# Side-chain changes in an antibody Fv against an Altarchaeum protein

The target was a bifunctional methyltransferase/endonuclease from Altarchaeum, possibly a single domain of it.

Target sequence: MSEMEALFDFYEYVLKLTRQIPEGKISTYKELAIALGDEISARAVGTALNHNPTLIKIPCHRVIHSDGRIGGYKLGVEKKIALLEKEGFVIENKSKKEDAILKNFSDHVFRNFHSNYPLKEMKKFRMI

Starting Fv, with each chain numbered sequentially: VH: EVTLKESGPALVKPTQTLTLTCTFSGFSFSNEFLGVGWIRQPPGKALEWLANIFSNDDKTYNPSLKNRLTISKDTSKNQVVLTMTNMDPVDTATYYCARGYSYQFYVWGQGTMVTVSS VL: DIQMTQSPSSLSASVGDRVTITCLASEDILDSLAWYQQKPGKAPKLLIYAASYLLSGVPSRFSGSGSGTDYTLTISSLQPEDFATYYCQQYYSTPPTFGGGTKVEIK

Co-folded model of the target and the binder:
Amino acid sequence: MSEMEALFDFYEYVLKLTRQIPEGKISTYKELAIALGDEISARAVGTALNHNPTLIKIPCHRVIHSDGRIGGYKLGVEKKIALLEKEGFVIENKSKKEDAILKNFSDHVFRNFHSNYPLKEMKKFRMI
Amino acid sequence: EVTLKESGPALVKPTQTLTLTCTFSGFSFSNEFLGVGWIRQPPGKALEWLANIFSNDDKTYNPSLKNRLTISKDTSKNQVVLTMTNMDPVDTATYYCARGYSYQFYVWGQGTMVTVSS
Amino acid sequence: DIQMTQSPSSLSASVGDRVTITCLASEDILDSLAWYQQKPGKAPKLLIYAASYLLSGVPSRFSGSGSGTDYTLTISSLQPEDFATYYCQQYYSTPPTFGGGTKVEIK
Repeated sequence: MSEMEALFDFYEYVLKLTRQIPEGKISTYKELAIALGDEISARAVGTALNHNPTLIKIPCHRVIHSDGRIGGYKLGVEKKIALLEKEGFVIENKSKKEDAILKNFSDHVFRNFHSNYPLKEMKKFRMI
Repeated sequence: EVTLKESGPALVKPTQTLTLTCTFSGFSFSNEFLGVGWIRQPPGKALEWLANIFSNDDKTYNPSLKNRLTISKDTSKNQVVLTMTNMDPVDTATYYCARGYSYQFYVWGQGTMVTVSS
Repeated sequence: DIQMTQSPSSLSASVGDRVTITCLASEDILDSLAWYQQKPGKAPKLLIYAASYLLSGVPSRFSGSGSGTDYTLTISSLQPEDFATYYCQQYYSTPPTFGGGTKVEIK
């Protein structure tokens, strides 16, 4: 049960960083992982975002892959595309919708995260 | 290890106020998405959510019971307290407190049976 | 309030059987669904959250599936210790609400 508490603390850390991404900006799974600590995996970040209990208020739709692919979303990729387009982003569609590209994404990347979370409690989420 | 234990009276008369205490250990109120909820279960019937309190002192109540319920916490005593006014025989149930991520209750107390009768 | 309708209300099955329990929500709950197991005289135990994610320590014979309004708990090979009542619960909106329960009896 303390394992579950540590897991939910990790989810909170990810969601608090995600909350910092302003409208009209995006970030990446990798940038969030960097903000949490050097060896935190982008996959663990993605899992945490998939457990977001307050969609929209915590804007996990603003988190994409570092190569510009939009990726998945708890409410479906079509909803993610719609939310991003409403914020003024241009999405280049692909045959596989989660591979759709946010055009000029590097111009919109938010990296100025504030984090004071203890790294040693997150060690078990490294390299996964 | 996260544990929770409910305490309070086993018998309450109609119209009286019920006060239940949930004493917990193994967690702190630091994660804003985590909290403690109260859920009841009448004998042989389904579960009914009553109220939640979160670490930031946000409180949510079942709207059908909102005027009767008050939830609070005392973090120095590791306690969450629920009061329920104007008890009635239909409120006879086992009352549980539980640790939750939002409303996903992943650790439960053993429950306490409360009977409401004259 | 979002109504949760479970079916069947009870079932009997043999050890080794595949058991399926369904849960219907009165509106889309966006996979915000939990499954609980409750044995007589005990508190509920969370098995599955987010419709399909098993908690650590839950046997792999349990699985959850579904989307939208229609959700399913499956026990792939029923064991004697799985005799219990199972509840679904939505946590998409307040108040969180539970299904009526499904009592699973071993023949």

All structures and binding outcomes came from prediction, and none was measured.

1. Heavy R to H at framework position 99, with heavy Y to I at position 106 in CDR-H3, gave weaker predicted binding than the starting design. Heavy R99 had formed a salt bridge with target E5, while heavy Y106 had hydrogen-bonded to that glutamate and rested against target M4, E5 and F8. The variant could not be placed reliably. A mostly neutral histidine and a nonpolar isoleucine probably suited the carboxylate poorly, but their effects could not be separated.

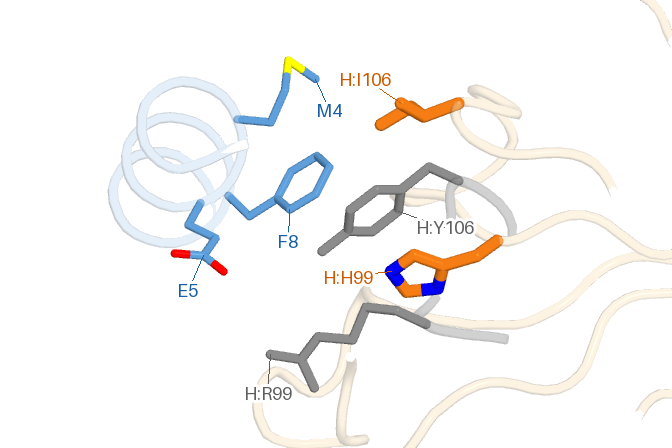
Heavy R to H at position 99 and Y to I at position 106 are shown with target M4, E5 and F8, old side chains in gray, new in orange and target residues in blue. Only one of the repeated predictions is pictured each time, with dashes for its possible hydrogen bonds; the description keeps to bonds found in a majority of the models.

2. Heavy F to R at position 33, in CDR-H1, rendered the binder less potent in its predicted binding. The phenylalanine had lain against target E12, L15, P53 and I58, spanning helix and loop residues. No dependable binding mode emerged with arginine, whose charge was probably costly to bury in this largely nonpolar patch.

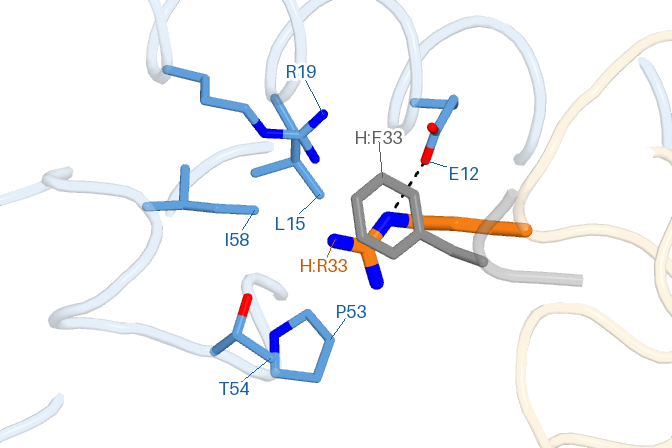
Heavy F to R at position 33 is shown with target E12, L15, R19, P53, T54 and I58.

3. With heavy E to Q at position 32, in CDR-H1, the modelled grip on the target loosened. The glutamate had made salt bridges with target K16 and R19, and its backbone had hydrogen-bonded to target E12, whose like charge lay nearby. The new contacts were uncertain. Glutamine has nearly the same shape but no charge, so the lost attraction probably outweighed any relief from repulsion.

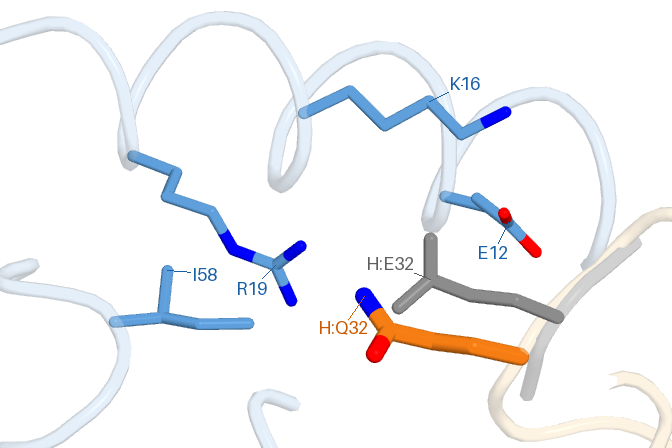
Heavy E to Q at position 32 appears with target E12, K16, R19 and I58.

4. As a result of heavy S to T at position 30, in CDR-H1, predicted affinity was gained. Both serine and threonine only grazed target E12, so the contacts did not explain the benefit of the added methyl group. This variant replaced the starting Fv as the working design.

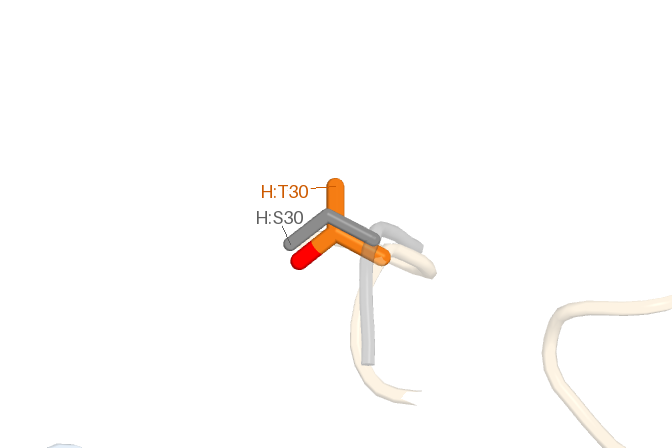
Heavy S to T at position 30 is shown, with no target residue near enough to draw.

5. Once light L to Y at position 30 was introduced in CDR-L1, the computed interaction strengthened. Leucine had touched target L75, whereas tyrosine lay against both K74 and L75, its broad ring plausibly covering more of that loop. Elsewhere, light S32 gained a hydrogen bond to target K74, light Y49 met target M4 and heavy Y106 packed against target E5, although light Y53 lost its hydrogen bond to target N50. The change was carried forward.

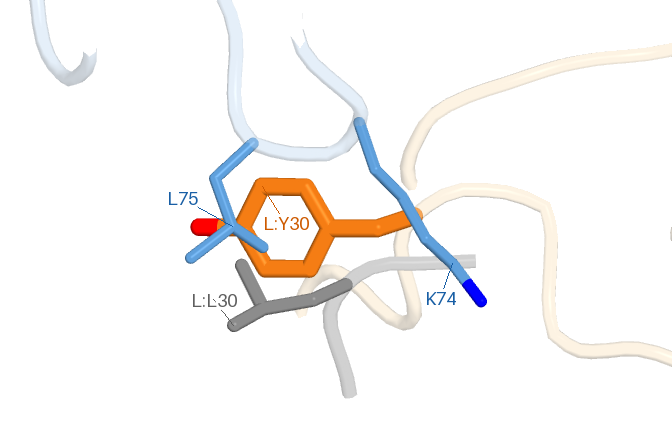
Light L to Y at position 30 is shown beside target K74 and L75.

6. Introducing heavy R to P at framework position 99 and light Y to F at position 53, in CDR-L2, greatly decreased predicted affinity. Heavy R99 had paired with target E5, and light Y53 had leaned on target H51. The variant had no reliable placement. Proline could not supply the salt bridge and may have distorted the base of CDR-H3, while phenylalanine kept the ring and lost only a hydroxyl. Neither change was tested alone, so the cause remained open.

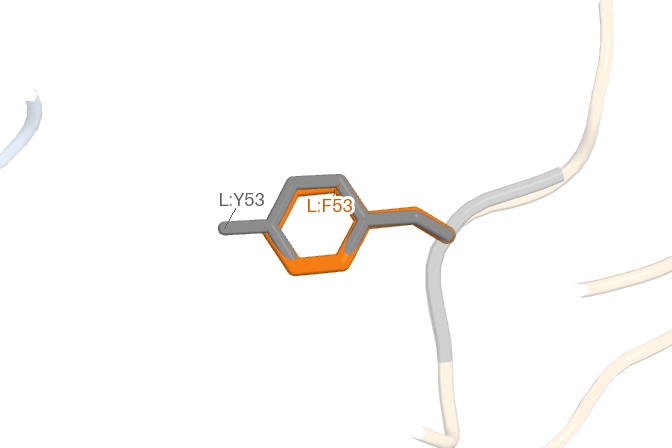
Light Y to F at position 53 is shown with the old binder laid onto the new pose and no target residue near enough to draw.

7. Heavy F to R at position 33, now made in the updated working design, gave far weaker predicted binding than that design. The ring had again contacted target E12, L15, P53 and I58, and the arginine variant again could not be positioned with confidence. Together with design 2, this suggested that the site favored a nonpolar side chain despite the nearby target glutamate.

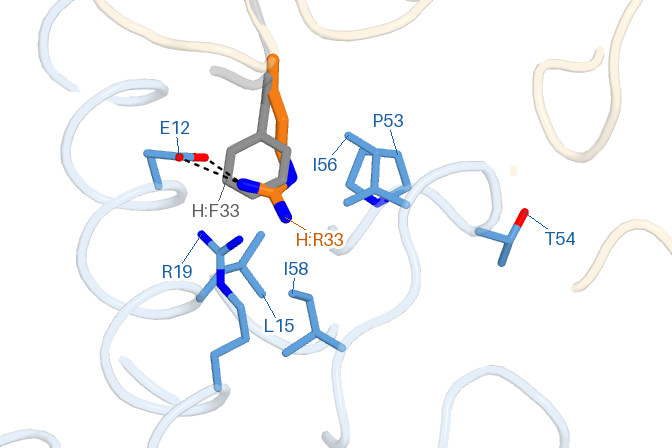
Heavy F to R at position 33 appears with target E12, L15, R19, P53, T54, I56 and I58.

8. Heavy Q to I at position 104 in CDR-H3, with light S to D at position 32 in CDR-L1, rendered the binder more potent in the prediction. Heavy Q104 had lacked a consistent contact, and isoleucine merely brushed target P53. Light S32 had hydrogen-bonded to target K74, whereas aspartate formed a salt bridge with it and hydrogen-bonded to the backbone and side chain of target T54. Heavy F33 also traded target P53 for I56, and heavy L34 reached target E12. The new charge pair offered a plausible explanation, although this design isolated neither change. Both were kept.

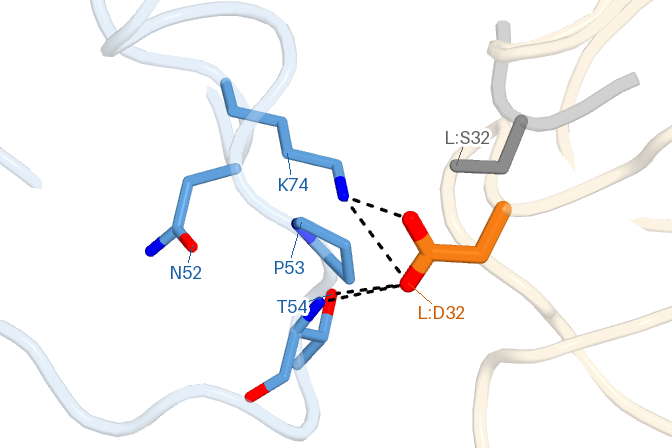
Light S to D at position 32 is shown with target N52, P53, T54 and K74.

9. With heavy Y to G at position 106, the predicted grip on the target loosened sharply. Tyrosine had covered target M4 and F8 and hydrogen-bonded to target E5, serving both the nonpolar and polar parts of the helix surface. Glycine made no lasting contact, and the binder adopted a different pose, suggesting that the ring had helped anchor it.

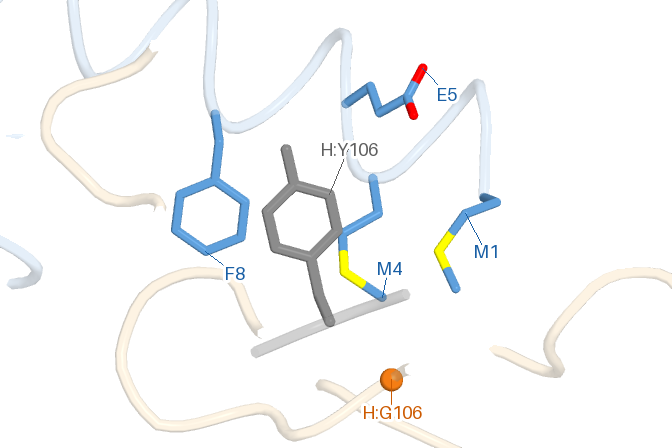
Heavy Y to G at position 106 appears with target M1, M4, E5 and F8.

10. As a result of heavy Y to D at position 106, much of the computed affinity was lost. Aspartate still touched target M4, but the contact with target F8 and the hydrogen bond to target E5 disappeared, and the pose again differed. A short acidic side chain was probably a poor match for a hydrophobic patch bordered by glutamate.

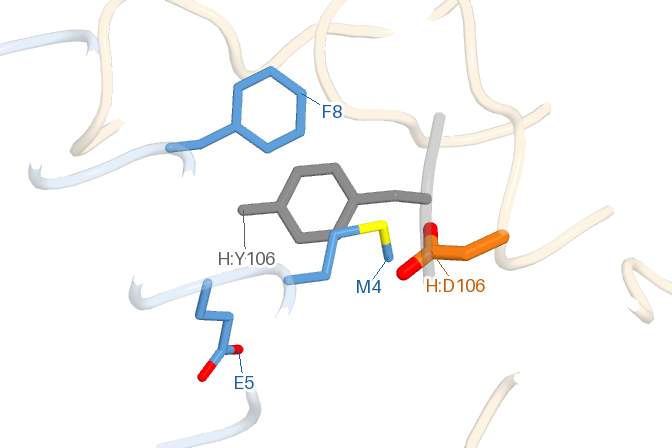
Heavy Y to D at position 106 is shown beside target M4, E5 and F8.

11. Once heavy Y to D at position 106 and light D to Q at position 32 were introduced together, the modelled interaction weakened greatly. In a different pose, heavy D106 retained only target M4. Light Q32 gave up target T54 and K74, instead hydrogen-bonding to target N50 and resting on H51. The heavy change alone had caused a large loss in design 10, so the light change's share could not be judged here.

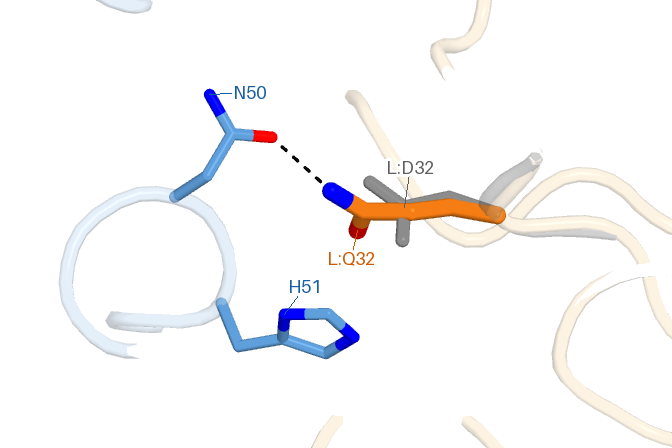
Light D to Q at position 32 is shown with target N50 and H51, the old binder laid onto the new pose.

12. Introducing light D to F at position 32 sharply decreased the expected affinity. Phenylalanine settled against target L55 and K74, but the salt bridge to that lysine and the hydrogen bonds to target T54 were gone. Heavy F33 also moved from target I56 back to P53. Nonpolar packing apparently could not replace the polar bonds of the carboxylate.

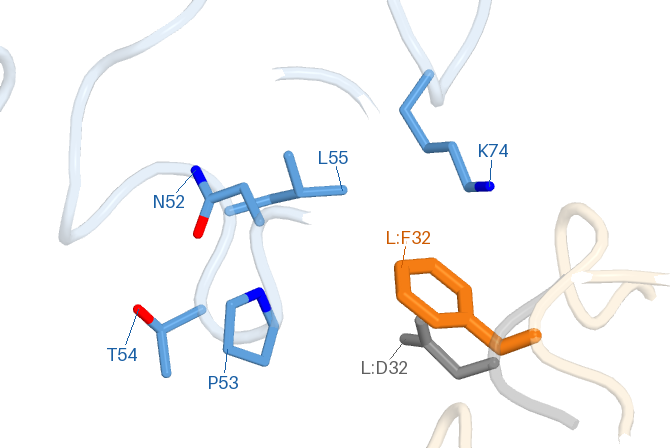
Light D to F at position 32 appears with target N52, P53, T54, L55 and K74.

13. Light Y to T at position 91, in CDR-L3, gave weaker predicted binding than the working design. Tyrosine had packed against target P53, a common pairing of aromatic and proline rings, while the shorter threonine held no steady contact. Heavy F33 picked up target P53 and I58, but both it and heavy Y101 lost target I56. Light Y91 may therefore have helped seat this target loop against the heavy chain.

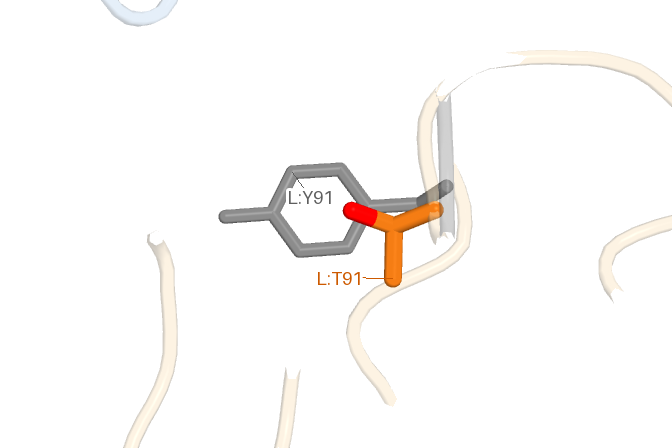
Light Y to T at position 91 is shown with the old binder laid onto the new pose and no target residue close enough to appear.

14. Heavy Y to S at position 101, in CDR-H3, rendered the binder far less potent in the model. Tyrosine had bridged target F8 and Y11 in the helix and target P53 and I56 in the loop. Serine kept only target F8, and the pose shifted. A new hydrogen bond from heavy S102 to the backbone of target H51 apparently could not make up for the missing ring.

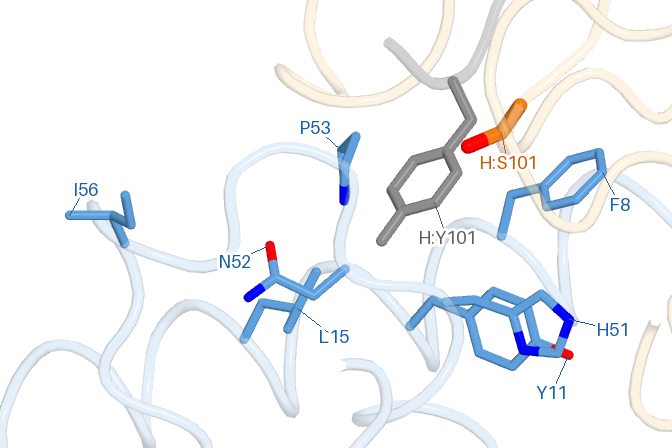
Heavy Y to S at position 101 appears with target F8, Y11, L15, H51, N52, P53 and I56.

15. With light D to Q at position 32 alone, the predicted grip loosened greatly. Glutamine lay against target K74 but formed neither the salt bridge nor the hydrogen bonds to target T54. Since both this neutral polar residue and phenylalanine fared poorly, the site probably depended on the charge and short reach of aspartate.

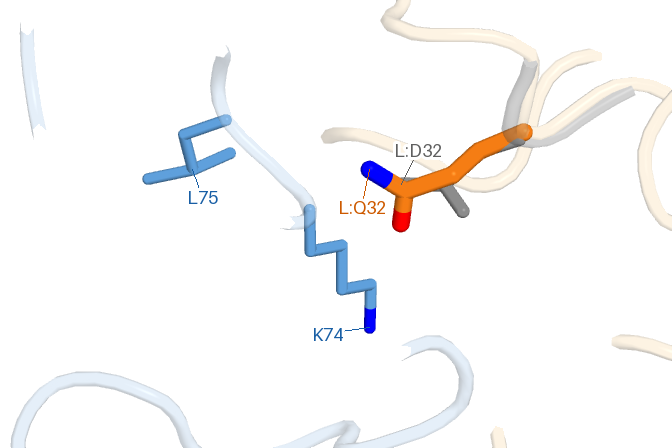
Light D to Q at position 32 is shown beside target K74 and L75.

Design 8 was the best overall, with far stronger predicted binding than the start. It carried heavy S to T at position 30, heavy Q to I at position 104, light L to Y at position 30 and light S to D at position 32.

Final Fv: VH: EVTLKESGPALVKPTQTLTLTCTFSGFSFTNEFLGVGWIRQPPGKALEWLANIFSNDDKTYNPSLKNRLTISKDTSKNQVVLTMTNMDPVDTATYYCARGYSYIFYVWGQGTMVTVSS VL: DIQMTQSPSSLSASVGDRVTITCLASEDIYDDLAWYQQKPGKAPKLLIYAASYLLSGVPSRFSGSGSGTDYTLTISSLQPEDFATYYCQQYYSTPPTFGGGTKVEIK

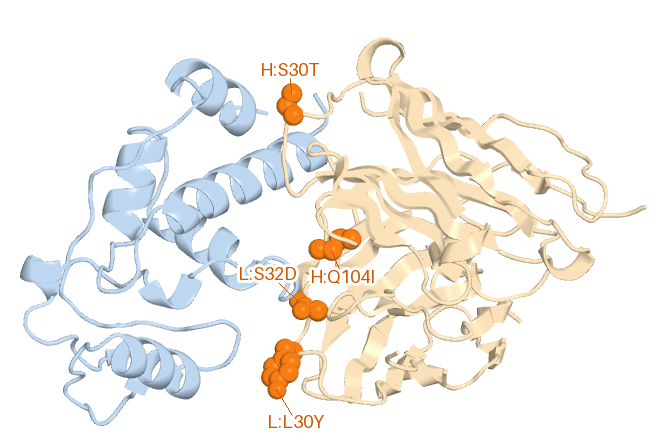
The whole final complex is shown with the target in pale blue, the binder in pale orange and side chains that differ from the start as orange spheres.

The predictions favored an aromatic core flanked by complementary charges. Heavy F33, Y101 and Y106 and light Y91 together covered target M4, F8, Y11, L15, P53 and I56. Around them, acidic side chains were favored at heavy position 32, facing target R19, and light position 32, facing target T54 and K74. Heavy R99 paired with target E5, although its contribution was never isolated. Tyrosine was preferred to leucine at light position 30, and threonine to serine at heavy position 30. The changes to avoid, by these predictions, were small or charged replacements for the core rings and neutral replacements for either acid.